# Shaping a nanobody against formamidopyrimidine-DNA glycosylase

An asparagine sits in a loop between cysteines, near the end of formamidopyrimidine-DNA glycosylase, a DNA repair enzyme from Bacillota. That loop and the neighboring helices form the site for our 114-residue nanobody. Every structure and every shift in binding described here comes from computation, with nothing measured at the bench.

Target sequence: MPELPEVETIKNNLQEILPLRIKELEIRREDILRCRDYALEELTGQIIEEASRRGKYLILAVDNGLFLVFHLGMSGRLYIQEEETTVLEPHVHVIIHLDKRLKLLYQDARRFGGLWLLKDTQCFFSRLGKEPLSEEFCPRYLEQVLQGRQTAIKNLLLNQNLISGIGNIYADEALFMAGIRPDRQAASLSVREIEGLCCGIKEVLAKSIKYRGTTFRDYRDGKRQPGEFQNHLQVYGRFNQACPNCGQPLKRSRIGGRSSHYCEKCQQ

Starting nanobody: DVQLQESGGGLVQAGGSLRLSCAASGSTIRPFSMGWWRQAPGKEREFVARIDYAGNTVLADSVKGRFTISIDSAENTLALQMNRLKPEDTAVYYCFAQSVDYYWGQGTQVTVSS

This is the structural model for those sequences.
């Protein structure tokens, strides 16, 4: 499932080839279109100027002030092909025909993601939490959002309204680095634990972006290449393997209906 | 780049004490966790102790009550105080530091004579 590093990687791939003029936008499955603030015809002949990211959303800014916003859900892919490539893989739902003999394809077998055609992004993103790689995401902010909350810390890290872009993989990795059990009540974290968690989140996400994200099965970047961060995971998916700190076999449990990986000796 | 420099190893009689130090330097001054593993001749490496960013410590059962791990924040150094040393504590002691990668020192020899 794409999280912040995977979406950032795709954004970086697209930024390398922009700007590009839109020749035609083809919607092959209408339910993938989650919002339509404007008619598709308003995009023809316009230029995609910039790619950006907010949480797990990829944003394409058009020169007439319009936006295309993608979310990849669990199985979505967004990648560049040459127009000469005529073979379509299953579950390609959107094709954007571009100049320079390029096309941008949105593929999503489960259709948990989608496309939003927006005139304005401020209202759309108004409920998203802070960007974890921004300066506004800091120990003081994290302390404020955790105060008085009885829920498990992992559930709060996954809450996109509090912190945008963190999912199952990077929550487990950050909690391990900070020495915090995923089922700890959020209000129970000490000031030092909050500092360590904040730093751990930033370092794990930054390192994963450097390695183009994590691929287990479905994720591919904008060039259809797998990520490499799976080779650097310390706990995620490593049930019964040795903890890199202390050698204890790693544990797996369910928290909020999700598998969580941790070291019972190193995380408290 | 985190660079680890160990010191304080040596020869000591059983029942004696030693204090190992590990200085961390480089682009990351504060690792998320630091600690020690050891390897005796002909034996597997074994965990000794670690301390995390919040100050929480974990010690191996074989050293609980005898060893204490700490960080000197003023000098940014990891310390392992080893008391009531036994011949079976004889090993090369390796410092480690955790960030998104793991960093290891070169090791320092501790020899406990009977």
């Amino acid at each position: 499932m794409p999280e912040l590093p995977e979406v950032e990687t795709i954004k970086n791939n697209l930024q390398e080839i922009l700007p590009l003029r839109i020749k035609e936008l083809e919607i092959r499955r209408e339910d993938i279109l989650r919002c339509r603030d404007y008619a598709l015809e308003e995009l023809t002949g316009q230029i995609i100027e910039e790619a950006s990211r907010r949480g797990k959303y990829l944003i394409l800014a058009v020169d007439n002030g319009l936006f295309l916003v993608f979310h990849l859900g669990m199985s979505g892919r967004l990648y560049i092909q040459e127009e000469e490539t005529t073979v379509l893989e299953p579950h390609v739902h959107v094709i954007i025909h571009l100049d320079k003999r390029l096309k941008l394809l949105y593929q999503d077998a489960r259709r948990f993601g989608g496309l939003w055609l927006l005139k304005d992004t401020q209202c759309f993103f108004s409920r998203l939490g802070k960007e974890p790689l921004s300066e506004e995401f800091c120990p003081r902010y994290l302390e404020q959002v955790l105060q008085g909350r009885q829920t498990a810390i992992k559930n709060l890290l996954l809450n996109q309204n509090l912190i945008s872009g963190i999912g199952n993989i990077y929550a487990d990795e950050a909690l391990f680095m900070a020495g915090i059990r995923p089922d700890r009540q959020a209000a129970s974290l000490s000031v030092r634990e909050i500092e360590g968690l904040c730093c751990g989140i930033k370092e794990v996400l930054a390192k994963s972006i450097k390695y183009r994200g994590t691929t287990f099965r479905d994720y591919r970047d904008g060039k259809r290449q797998p990520g490499e961060f799976q080779n650097h995971l310390q706990v995620y998916g490593r049930f019964n393997q040795a903890c890199p700190n202390c050698g204890q076999p790693l544990k797996r449990s369910r928290i909020g209906g999700r598998s969580s990986h941790y070291c019972e000796k190193c995380q408290q | 780049d985190v660079q680890l420099q160990e010191s304080g190893g040596g020869l000591v009689q059983a029942g004696g004490s030693l204090r190992l130090s590990c200085a961390a330097s480089g682009s990351t001054i504060r690792p998320f966790s630091m600690g020690w593993w050891r390897q005796a001749p002909g034996k597997e490496r074994e965990f000794v102790a670690r301390i995390d960013y919040a100050g929480n410590t974990v010690l191996a059962d074989s050293v609980k009550g005898r060893f204490t791990i700490s960080i000197d924040s003023a000098e940014n150094t990891l310390a392992l105080q080893m008391n009531r040393l036994k011949p079976e504590d004889t090993a090369v002691y390796y410092c480690f530091a955790q960030s998104v990668d793991y960093y290891w020192g070169q090791g320092t020899q501790v020899t406990v004579s009977s």

Residues are numbered sequentially along each chain, without an antibody numbering scheme. In the starting model, the nanobody's W37, F47, F96, Q98 and Y102 gather around that asparagine, the target's N245. Mutations are always in the nanobody, and each mutant is compared with the parent, meaning the best design so far.

## 1. S33D and Y53Q

Problem: S33 in CDR1 grazes the target's N245, while Y53 in CDR2 rests against its E195 and G196. What happens with aspartate and glutamine in their places?

Solution: Predicted affinity decreases sharply, and the mutant cannot be placed reliably. Losing the ring against the helix could be responsible, as could adding charge near N245.

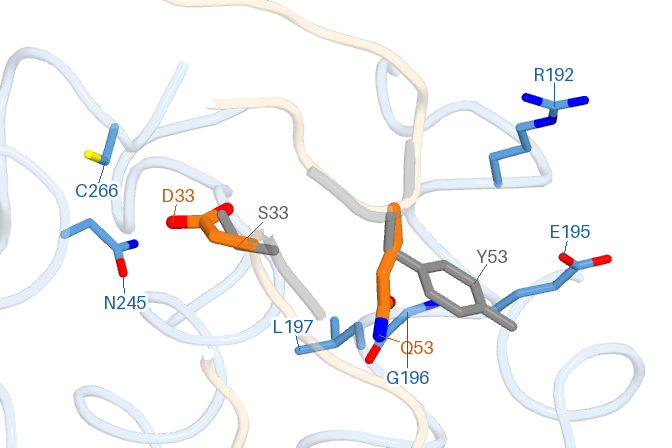
S33D and Y53Q overlaid on the parent's pose near E195, G196 and N245, with old side chains gray, new ones orange and target residues blue. Here and below, any dashes link polar atoms that lie close in one sampled model; the text goes by what most predictions agree on, which may be fewer bonds.

## 2. D52Y

Problem: D52 in CDR2 lightly brushes the target's A178, G179 and C266. How does a tyrosine fare here?

Solution: Predicted affinity decreases. The model settles on no dependable arrangement, so the reason is a guess: the ring may need more room than this spot offers.

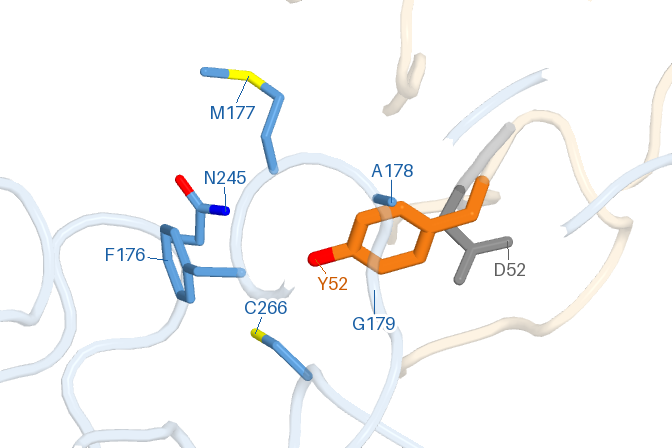
D52Y beside the target's A178, G179 and C266.

## 3. F32T and Y102W

Problem: F32 in CDR1 lies against the target's M177, C199, G200 and E203. Y102 in CDR3 touches its Q234 and P244 and hydrogen-bonds to N245. What comes of shrinking the first and enlarging the second?

Solution: The result is a large decrease in predicted affinity, with the binding geometry left uncertain. Threonine probably covers less of the helical surface, and tryptophan lacks tyrosine's hydroxyl. Either could matter.

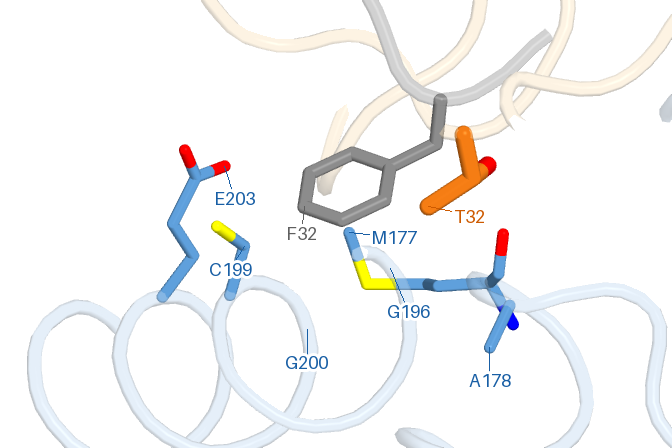
F32T overlaid on the parent's pose, near the target's M177, C199, G200 and E203.

## 4. V100T

Problem: V100 in CDR3 nestles among the target's M177, E203, V204 and K207, its backbone hydrogen-bonded to Q234. What does swapping a methyl for a hydroxyl do?

Solution: Predicted affinity increases, and this mutant becomes the parent. T100 gives up the V204 contact, keeps the others and adds a hydrogen bond to K207. Threonine likely suits this partly charged patch because it offers a polar group in valine's shape.

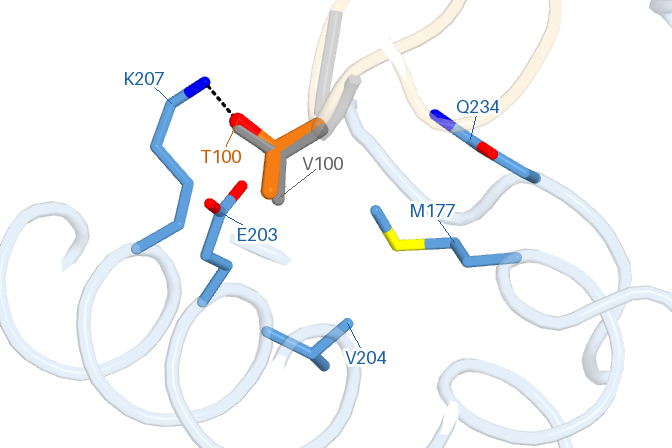
V100T among the target's M177, E203, V204, K207 and Q234.

## 5. A54S and N56H

Problem: In CDR2, A54 touches the target's R192, and N56 skims its E193 and Q268. Do serine and histidine make a difference?

Solution: Predicted affinity is essentially unchanged, so the parent stays. H56 settles against Q268, while S54 only brushes A178, R192 and E193. The small gain and loss in contact may offset each other.

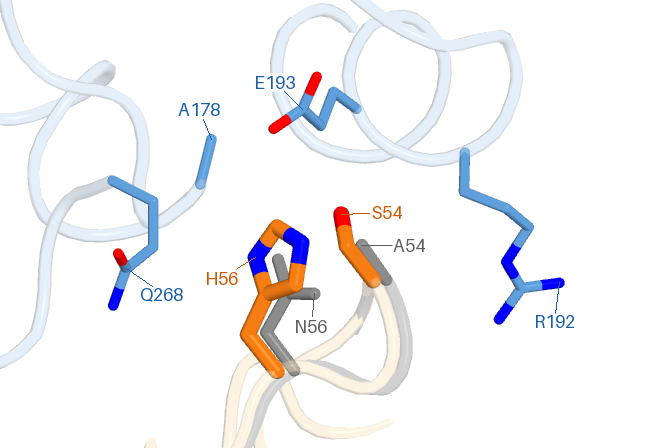
A54S and N56H near the target's R192, E193 and Q268.

## 6. D101N and Y102W

Problem: D101 in CDR3 forms a salt bridge with the target's K207, and Y102 lies along its Q234, P244 and N245. What follows from a neutral amide and a larger ring?

Solution: Predicted affinity decreases steeply, and no trustworthy complex emerges. Asparagine cannot form the salt bridge, but Y102W also appeared in mutant 3, so the lost charge cannot take sole blame.

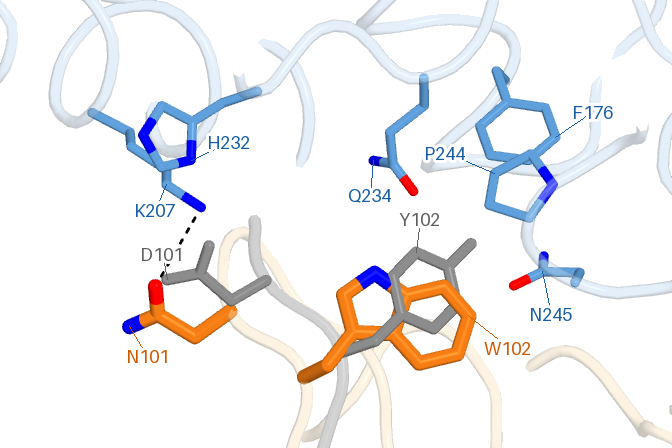
D101N and Y102W near the target's K207, Q234, P244 and N245.

## 7. S99R

Problem: S99 in CDR3 hydrogen-bonds to the target's Q234 through its backbone. How does a long, positive side chain do here?

Solution: There is a large decrease in predicted affinity. The mutant's position on the target is uncertain, leaving no contacts to explain why arginine fares poorly in this parent.

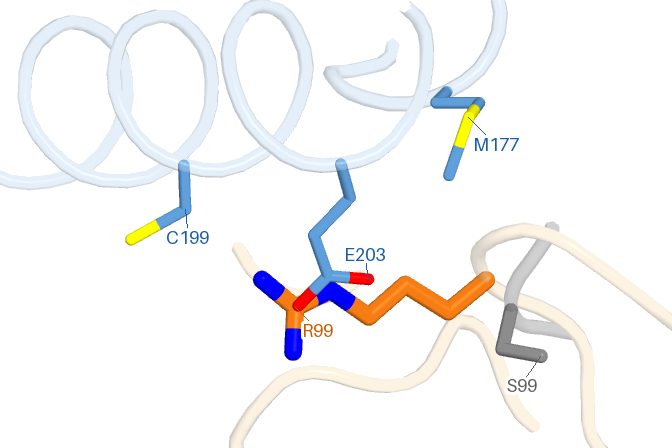
S99R overlaid on the parent's pose, near the target's M177, C199 and E203.

## 8. Q98Y

Problem: Q98 in CDR3 hydrogen-bonds to the target's Q234 and N245. What happens when it becomes tyrosine?

Solution: Predicted affinity decreases greatly, without a reliable binding mode. Glutamine's flexible amide can both donate and accept hydrogen bonds, and a rigid ring probably cannot reach the same partners.

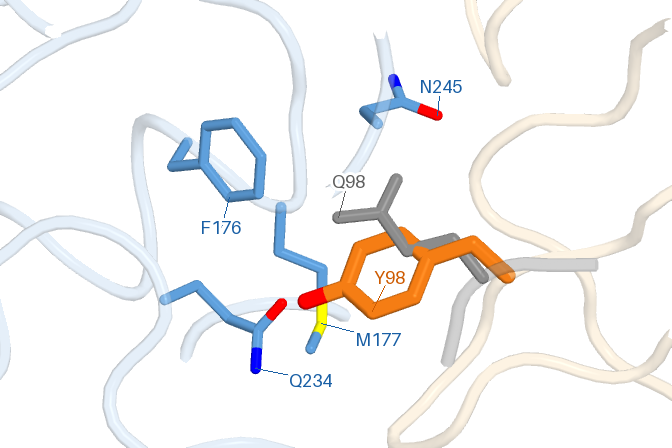
Q98Y near the target's M177, Q234 and N245.

## 9. A54L and D101E

Problem: A54 touches the target's R192, and D101 pairs with its K207. What does lengthening both side chains do?

Solution: Predicted affinity increases substantially, and both mutations join T100 in the new parent. L54 lies against R192 and E193. E101 keeps the salt bridge, presses against K207 and H232, and hydrogen-bonds to H232. Nearby, the nanobody's Y53 trades its E195 contact for A178, bonding to that backbone, and F32 reaches G196. Extra reach plausibly helps at both sites, though their shares are unknown.

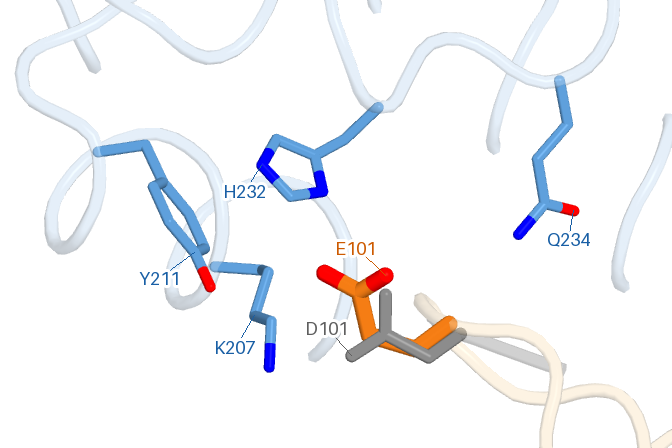
D101E with the target's K207, Y211, H232 and Q234.

## 10. S99R

Problem: S99 still makes its backbone hydrogen bond to the target's Q234. How does arginine fare in a parent carrying L54 and E101?

Solution: Predicted affinity holds steady, and the parent is kept. R99 preserves the backbone bond and forms a salt bridge with the target's E203, perhaps only repaying the cost of immobilizing and desolvating it. The contrast with mutant 7 suggests that its effect depends on the surrounding sequence.

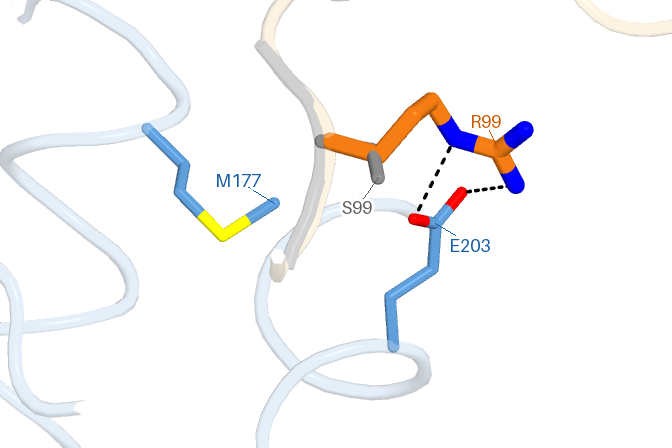
S99R beside the target's M177 and E203.

## 11. R50L and E101D

Problem: R50 in CDR2 leans on the target's C266 and hydrogen-bonds to its backbone. E101 engages the target's K207 and H232. What do leucine and a return to aspartate bring?

Solution: They bring a steep decrease in predicted affinity and an unresolved binding position. Leucine's side chain cannot hydrogen-bond, and aspartate may fall short of H232. The two effects cannot be separated here.

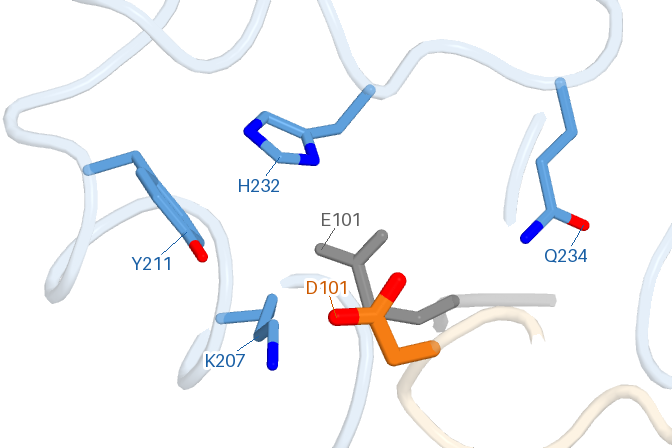
E101D overlaid on the parent's pose, near the target's K207, Y211 and H232.

## 12. F32V and D52L

Problem: F32 covers the target's M177, G196, C199, G200 and E203, while D52 just reaches its C266. How do two branched hydrocarbon side chains compare?

Solution: Predicted affinity decreases sharply, and the model offers no convincing placement. Valine is probably too small to cover the same surface, and leucine may sit poorly where a small polar residue was.

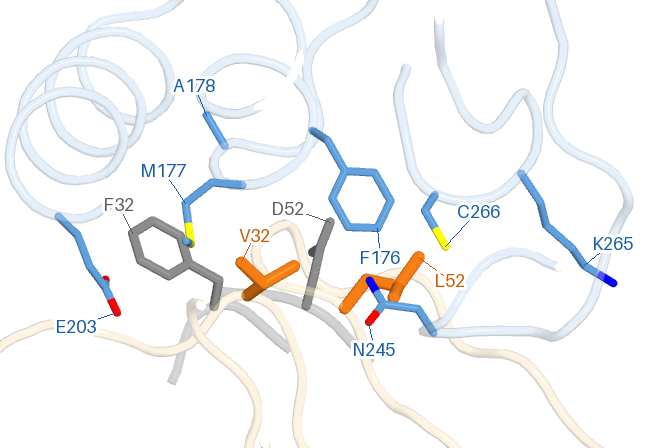
F32V and D52L near the target's M177, A178, E203 and C266.

## 13. F32V and S99G

Problem: F32 spans the target's surface from M177 to E203, and S99 bonds to its Q234 through the backbone. What if valine is paired with glycine at 99?

Solution: Predicted affinity decreases, though less than in mutant 12. V32 retains only M177, and the nanobody's T100 loses touch with that residue. G99 keeps the backbone bond. The missing ring is a likely cause, although glycine may also loosen CDR3.

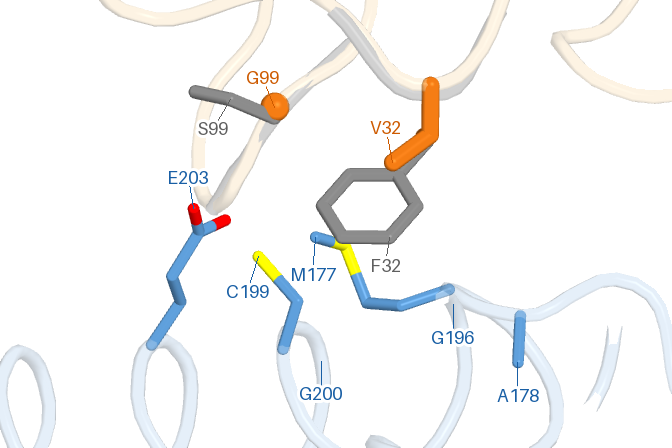
F32V and S99G near the target's M177, G196, C199, G200 and E203.

## 14. D52N and S99R

Problem: D52 sits at the edge of the target's C266, and S99 holds its backbone bond to Q234. What happens when asparagine and arginine arrive together?

Solution: Predicted affinity increases, and both mutations pass to the new parent. R99 pairs with E203 and keeps the Q234 bond, while N52 only grazes G179. The nanobody's E101 gains a hydrogen bond to Y211, and F32 loses G196.

S99R alone was neutral in the same parent, which points to D52N or the combination. Removing a charge that has no partner may help, but N52's sparse contacts do not settle it.

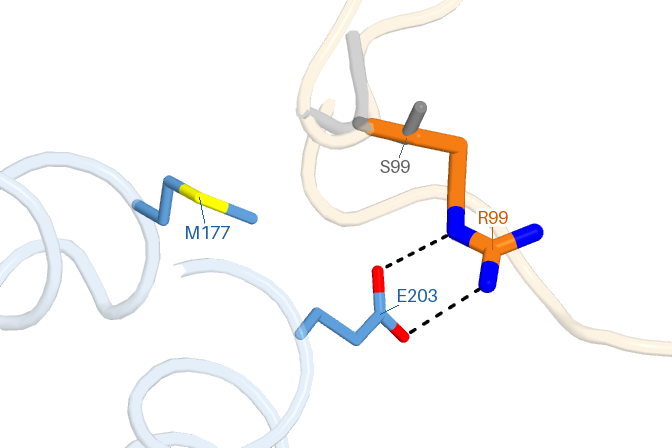
S99R with the target's M177 and E203.

## 15. S33R and R99N

Problem: S33 is in light contact with the target's N245, and R99 engages its E203 and Q234. What results from arginine at 33 and asparagine at 99?

Solution: Predicted affinity decreases greatly. R33 touches F176 and N245 and hydrogen-bonds to the F176 backbone, but N99 loses both the salt bridge and the backbone bond. The nanobody's W37 slips off N245 and G247, and R50 switches its hydrogen bond from C266 to K265. The new bulk may disturb the fit around the loop, compounding the losses at 99.

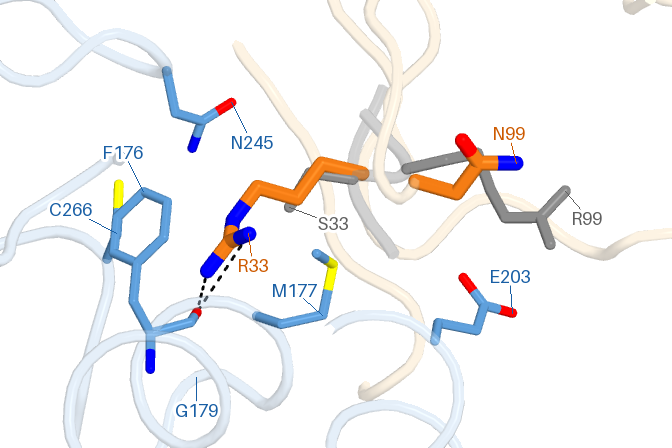
S33R and R99N near the target's F176, E203, N245 and C266.

## 16. R50L and Q98W

Problem: R50 bonds to the backbone of the target's C266, and Q98 to its Q234 and N245. How do hydrophobic replacements fare?

Solution: The decrease in predicted affinity is large. L50 only skims N245 and C266, and W98 lies against F176, M177 and Q234 without glutamine's hydrogen bonds. CDR3 gains a few contacts, but the nanobody's F32 comes away from M177, C199 and G200. The added packing apparently cannot make up for these losses.

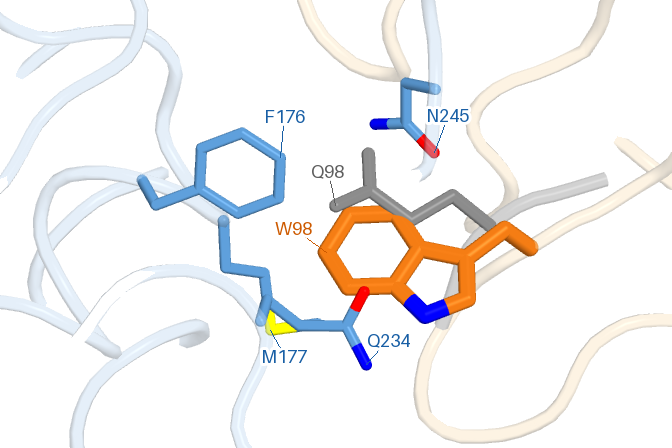
Q98W near the target's F176, M177, Q234 and N245.

## What this target wants

The best design is mutant 14, carrying D52N, A54L, S99R, V100T and D101E. Its predicted affinity is far higher than the starting nanobody's, and its interface is modelled with confidence.

Final nanobody: DVQLQESGGGLVQAGGSLRLSCAASGSTIRPFSMGWWRQAPGKEREFVARINYLGNTVLADSVKGRFTISIDSAENTLALQMNRLKPEDTAVYYCFAQRTEYYWGQGTQVTVSS

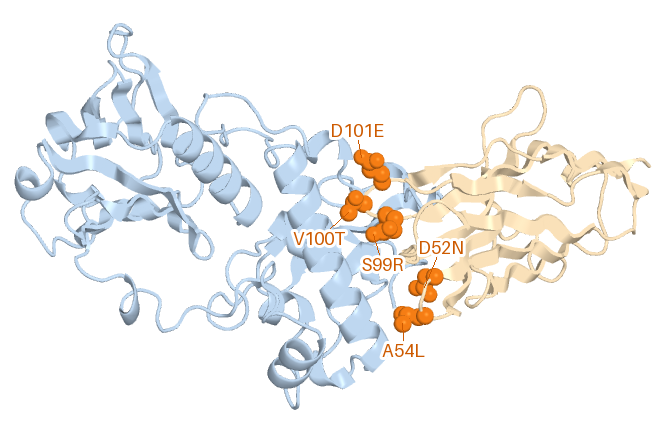
The final complex, with the target pale blue, the nanobody pale orange and side chains that differ from the start as orange spheres.

Around the target's N245 loop, the predictions favor keeping the nanobody's Q98 amide, the Y102 ring and R50, which bonds to the C266 backbone. W37, F47 and F96 also cradle this loop, though they were never varied.

Along the helices, they favor aromatic rings at 32 and 53 and leucine at 54, against the target's R192 and E193. Near the target's K207, they favor threonine at 100, the clearest single gain, and glutamate at 101. Arginine at 99 can pair with the target's E203, but it improves predicted affinity only alongside asparagine at 52.

The predictions argue against shrinking F32, putting charge or bulk at 33, placing large hydrophobic residues at 52, and trading the hydrogen bonds of R50 or Q98 for packing. Several of these preferences rest on paired mutations, so they are firmer for the combinations than for any one residue.